# Reading a minibinder's interface with SarZ

The binder covers a helical stretch of SarZ, an HTH-type transcriptional regulator, together with the loop that follows. Two arginines sit at one end of this surface, a largely nonpolar patch bordered by a glutamate fills the middle, and an aspartate lies at the far end. The binder, a 68-residue miniprotein, meets it with two helices and nearby loop residues.

Target sequence: MKTLPASQQDYLALDNQFCFALYSASLAMTKTYKPLLDELGLTYPQYLVMLVLWKQDDILVKEIGEALYLDSGTLTPLLKRLEAVEIISRQRDASDERQVRIRLTETGRRLRRLAAKIPLEILCASGQDASQLAKLRTQLQQLRSALQDAQAD

Starting binder sequence: SEPAERGDLEFSKAILENEFEDYKDDPGLEELFEELLSVIHFFFRKMGKREETFQKVKQFAEELLARR

All structures and changes in binding described here come from computation, and none has been measured. Each variant makes one swap in the binder and is compared with the current lead, the best design so far, which is initially the starting sequence.

## 1. K49F

Binder K49 sits in a loop and forms a salt bridge with target D129. The predicted effect of K49F on binding, judged against the current lead, is a reduction. The variant cannot be placed reliably on the target, so its contacts are unknown. Phenylalanine has no charge to offer the aspartate, which may explain the loss.

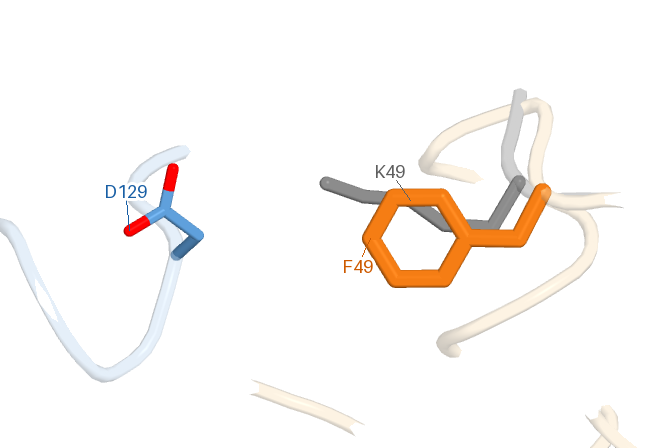
K49F beside target D129, with the old side chain in gray, the new one in orange and target residues in blue. Here and below, any dashes link polar atoms that lie close in one sampled model; the description keeps to bonds found in a majority of the models.

## 2. K46V

On binder helix 2, K46 hydrogen-bonds to the backbone of target C124. K46V is expected to make the binder hold the target less well. No dependable bound structure emerges, but valine's short side chain cannot donate a hydrogen bond, a plausible cost.

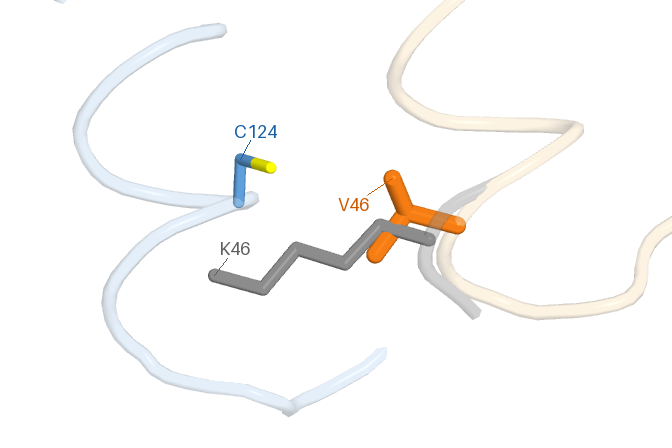
K46V, shown with target C124.

## 3. F11M

F11, on binder helix 1, rests against target L120, L123 and A130. The short version for F11M: likely no change in predicted binding. Methionine touches the same residues, although binder E19 loses contact with target A116, and binder F42 with target C124. A flexible nonpolar chain seems able to stand in for the ring. The lead keeps F11.

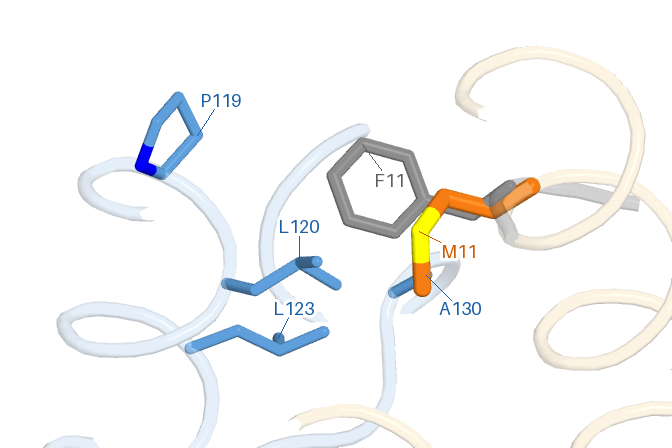
F11M among target P119, L120, L123 and A130.

## 4. V39M

Binder V39, on helix 2, lies against target L120 and E121. The computed binding outlook for V39M is likely negative. The variant's position on the target is uncertain. Methionine is nonpolar like valine but longer, so it may crowd a closely fitted spot.

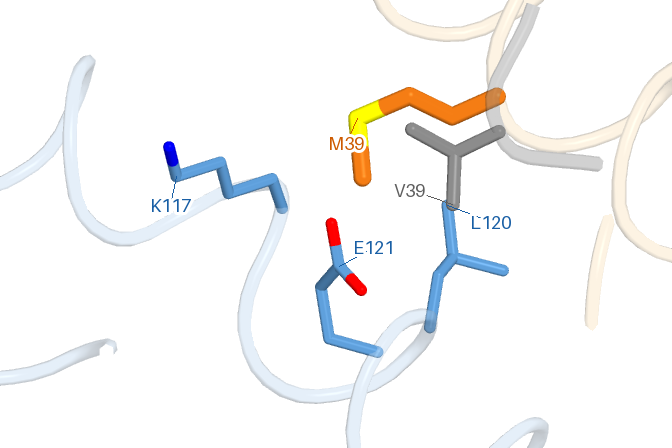
V39M near target K117, L120 and E121.

## 5. V39Q

The same valine, in contact with target L120 and E121, now becomes glutamine. From what the model says, V39Q likely diminishes binding. Again there are no trustworthy contacts to read. Since polar and nonpolar replacements both lose ground, valine's compact shape may be what matters.

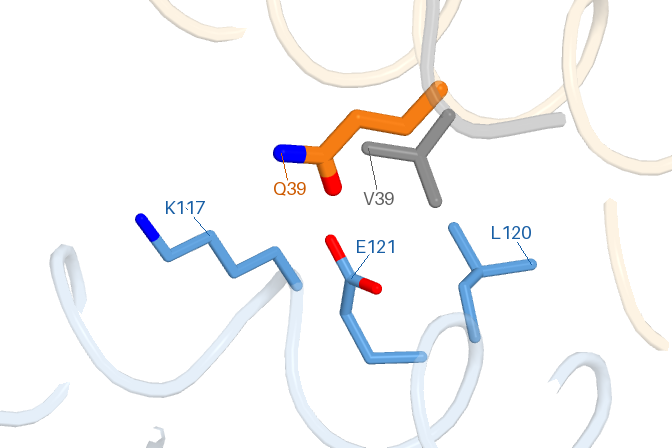
V39Q near target K117, L120 and E121.

## 6. A4V

Near the start of binder helix 1, A4 touches target D129. A4V is predicted to be a step back from the current lead. The complex is too uncertain to interpret. Valine's extra bulk may fit poorly beside the aspartate, and its branched side chain also suits helices less than alanine's does.

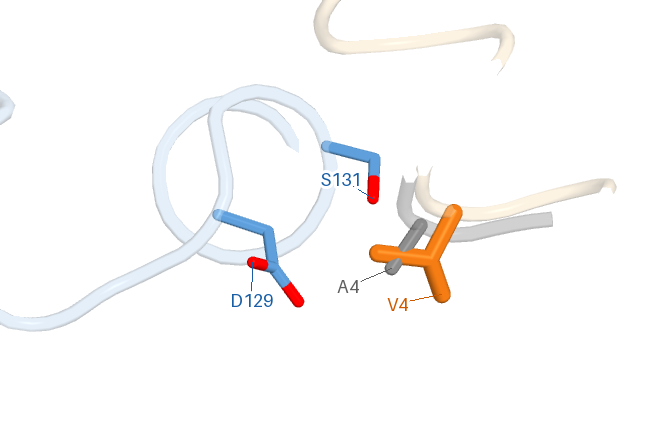
A4V with target D129 and S131.

## 7. K49V

This swap puts valine in place of the binder's loop lysine, the salt-bridge partner of target D129. Judged against the current lead, the modelled effect of K49V is reduced binding. No reliable arrangement is found. Both a large and a small nonpolar residue do worse here, which points to the missing positive charge.

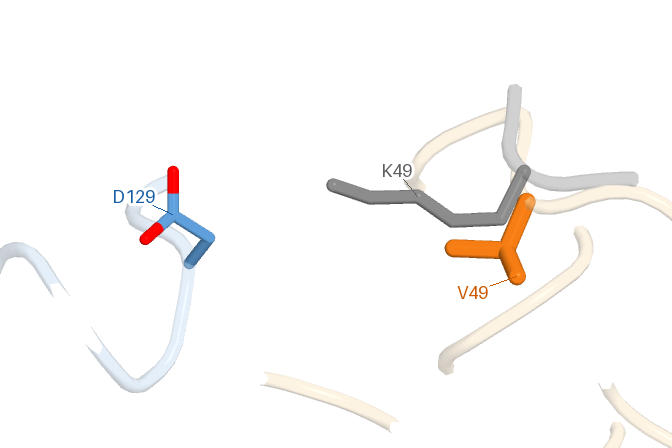
K49V beside target D129.

## 8. L32Y

Binder L32, on helix 2, leans against target R113, whose side chain has a nonpolar stem beneath its charged tip. L32Y makes the binder bind worse in the prediction. The bound geometry is unresolved, though a rigid tyrosine ring may be too bulky for the space that leucine fills.

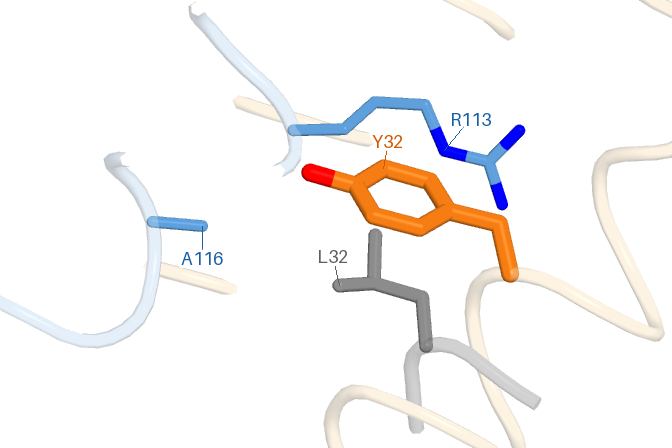
L32Y with target R113 and A116.

## 9. I40Y

I40, on binder helix 2, meets target L120 in the middle of the site. In short, I40Y likely means far worse predicted binding. The binder has no well-defined placement. A large ring with a polar hydroxyl could disrupt this nonpolar contact or the packing of the binder's own helices.

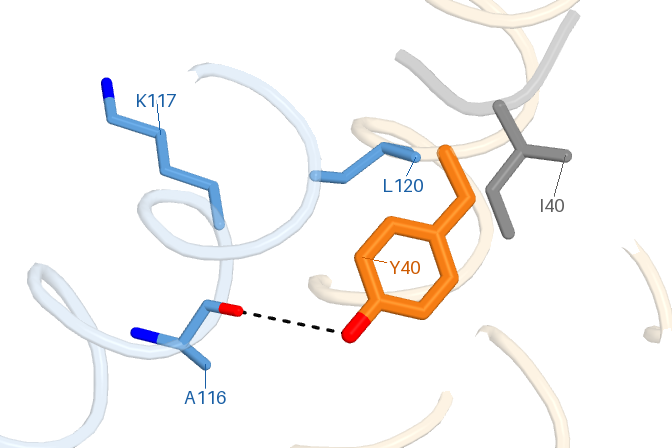
I40Y near target A116, K117 and L120.

## 10. D22I

Binder D22, on helix 1, forms a salt bridge with target R112. For D22I, the predicted binding outlook is strongly positive, and this variant becomes the current lead.

Isoleucine only grazes target R112. Next door, binder Y23 gains a hydrogen bond to that arginine, while binder F11 loses contact with target L120, and binder E19 with target A116. Removing the aspartate may free the arginine to meet the tyrosine, but the contacts do not fully explain so large a gain.

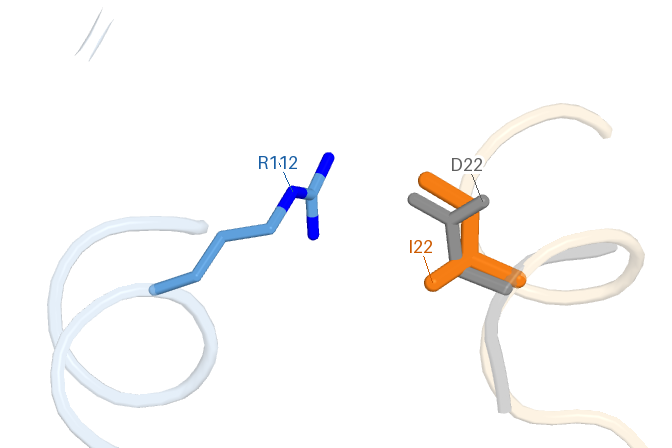
D22I beside target R112.

## 11. Y23E

Y23, on binder helix 1, lies against target R112 and R113, hydrogen-bonding to the first and to the backbone of the second. The model suggests that Y23E greatly diminishes binding.

Glutamate forms salt bridges with both arginines, and binder F11, E19 and I22 gain contact with target L120, A116 and R112, respectively. The tyrosine's broad ring and hydrogen bonds appear to be worth more than all of these. Exposed salt bridges often yield little, because both charges must give up favorable interactions with water.

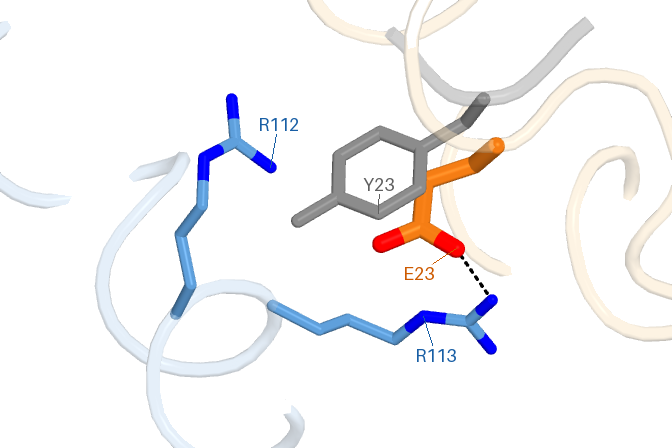
Y23E with target R112 and R113.

## 12. F42R

Binder F42, on helix 2, touches target C124. F42R is computed to be a large improvement on the current lead, and it is carried forward alongside D22I.

Arginine keeps the cysteine contact and adds a salt bridge to target E121. Elsewhere, binder E35 replaces binder D26 as the partner of target R113, binder L36 reaches target L120, and binder K46 gains a hydrogen bond to the backbone of target A125. Arginine probably suits this spot because its stem supplies packing while its tip meets a nearby acid.

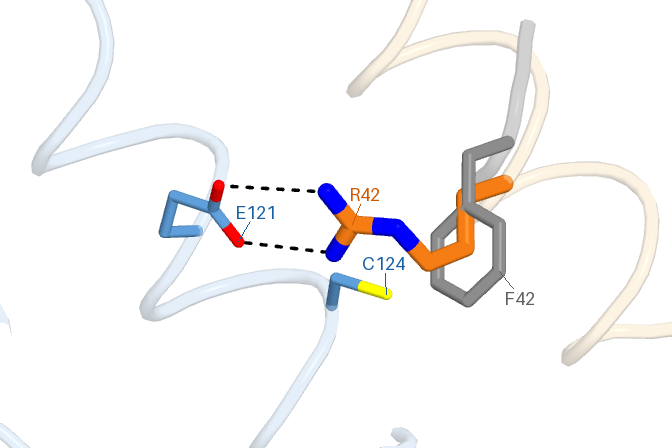
F42R with target E121 and C124.

## 13. E19L

E19, on binder helix 1, makes a salt bridge with target R112. Relative to the current lead, the expected effect of E19L is weaker binding. Leucine touches target A116 instead. Binder Y23 loses its hydrogen bond to target R112, and target R113 switches from binder E35 back to D26. The new nonpolar contact apparently cannot repay the lost polar ones.

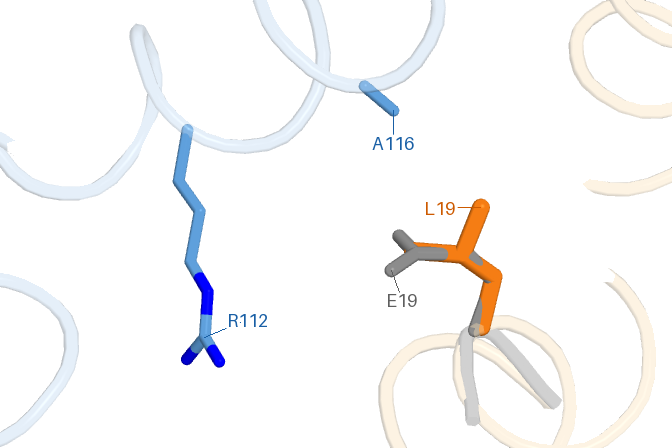
E19L near target R112 and A116.

## 14. E19Y

Here tyrosine replaces the same binder glutamate, the partner of target R112. E19Y is predicted to make the binder grip the target less well. Like leucine, it settles against target A116, with the same changes around both arginines. The matching results suggest that the glutamate holds target R112 where binder Y23 can bond to it.

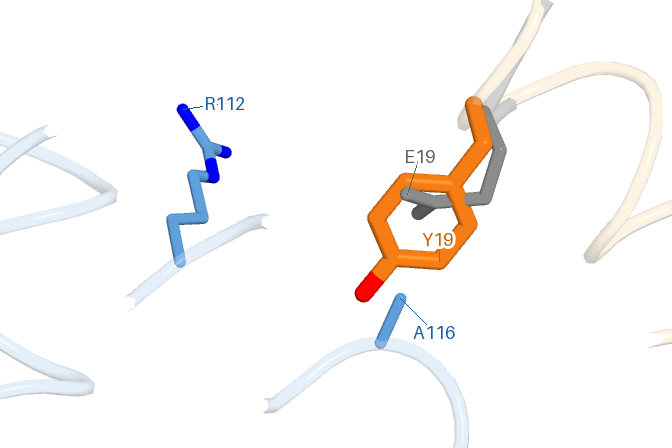
E19Y near target R112 and A116.

## 15. F43I

Binder F43, on helix 2, covers target L123 and C124. The prediction for F43I, in brief, is likely worse binding. Isoleucine keeps both contacts and adds target L120, and binder D26 regains target R113. However, binder A4 and D8 no longer rest against target D129, and D8 loses its hydrogen bond to the backbone of target A130. The larger ring may help seat that end of the interface.

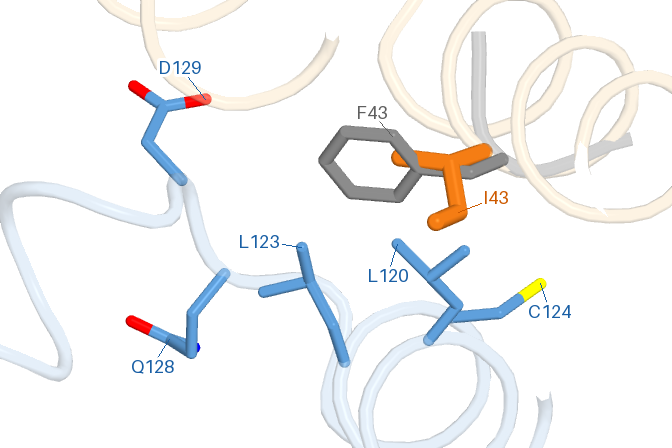
F43I among target L120, L123, C124, Q128 and D129.

## 16. K46W

In the current lead, binder K46 touches target C124 and hydrogen-bonds to the backbone of target C124 and A125. The modelled binding outlook for K46W is strongly negative. Tryptophan retains the packing but makes neither bond, and target R113 trades binder E35 for D26 and E31. Together with K46V, this suggests that the backbone carbonyls at the end of the target helix favor lysine's charged amino group.

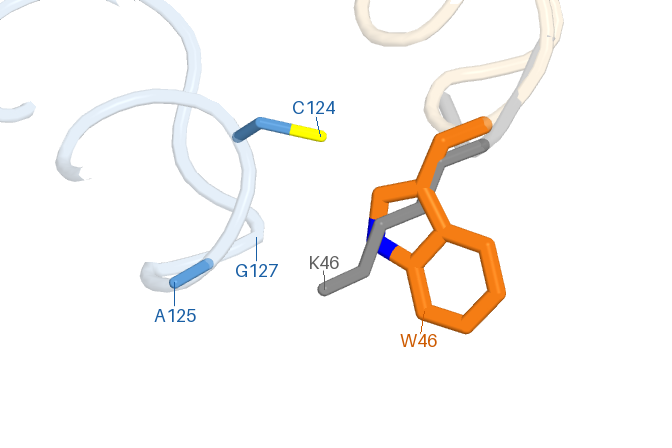
K46W with target C124, A125 and G127.

## 17. I15Y

I15, on binder helix 1, contacts target L120. According to the model, I15Y likely enhances binding, and it joins D22I and F42R in the lead. Tyrosine still touches target L120, extends to P119 and hydrogen-bonds to the backbone of A116. The gain plausibly comes from a ring that covers more nonpolar surface while its hydroxyl finds a partner.

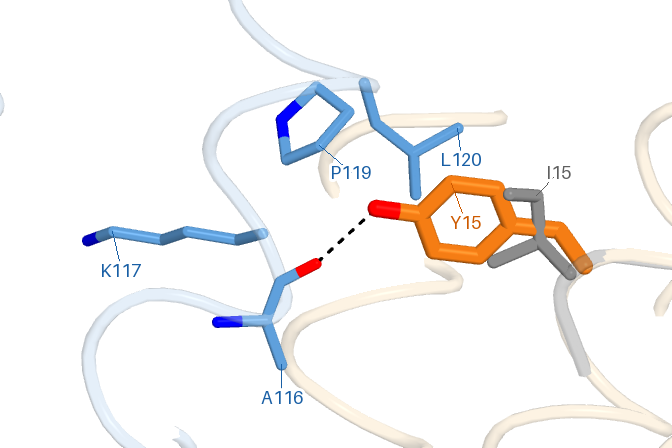
I15Y among target A116, K117, P119 and L120.

## 18. I40M

Binder I40, still against target L120, is swapped for methionine. I40M is predicted to bring essentially no change from the current lead, which keeps isoleucine. Methionine preserves the same contact. Set beside I40Y, this suggests that the position accepts a flexible nonpolar chain more readily than a bulky ring with a polar tip.

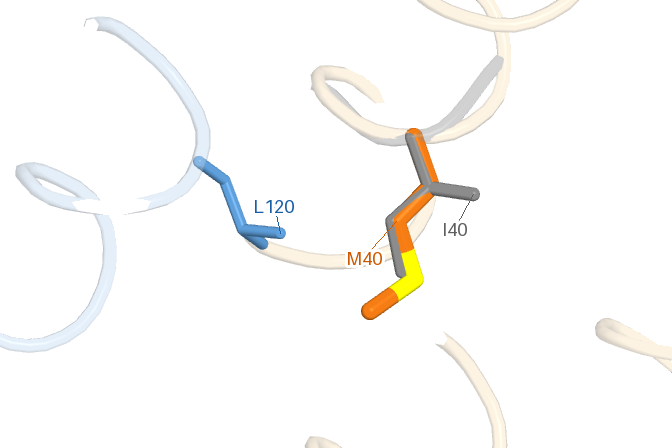
I40M beside target L120.

## The best design and what the target favors

The top-ranked design carries I15Y, D22I and F42R. It is predicted to bind far better than the start, and its interface is modelled with confidence.

Final binder sequence: SEPAERGDLEFSKAYLENEFEIYKDDPGLEELFEELLSVIHRFFRKMGKREETFQKVKQFAEELLARR

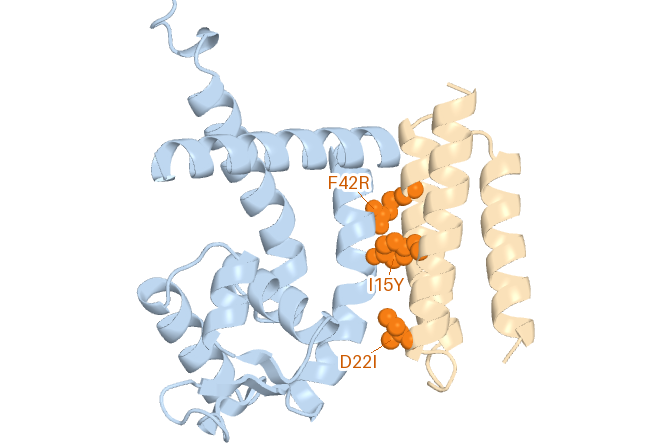
The whole final complex, with the target in pale blue, the binder in pale orange and the side chains changed by I15Y, D22I and F42R as orange spheres.

At the target's basic end, R112 and R113, the predictions favor a binder with glutamate at 19, tyrosine at 23 and leucine over tyrosine at 32. Matching charges is not enough: isoleucine outranks aspartate at 22 despite scarcely meeting the target, and an acid at 23 is strongly disfavored.

Over the target's nonpolar middle, around P119, L120 and L123, they favor tyrosine at binder position 15, phenylalanine at 43 and compact valine at 39. Methionine is tolerated at 11 and 40, while longer side chains at 39 and tyrosine at 40 are best avoided.

Toward the target's loop, the predictions favor positive side chains on the binder: arginine at 42 for target E121, lysine at 46 for the backbone of target C124 and A125, and lysine at 49 for target D129. They also favor keeping binder position 4 as small as alanine, and avoiding hydrophobic replacements for either lysine.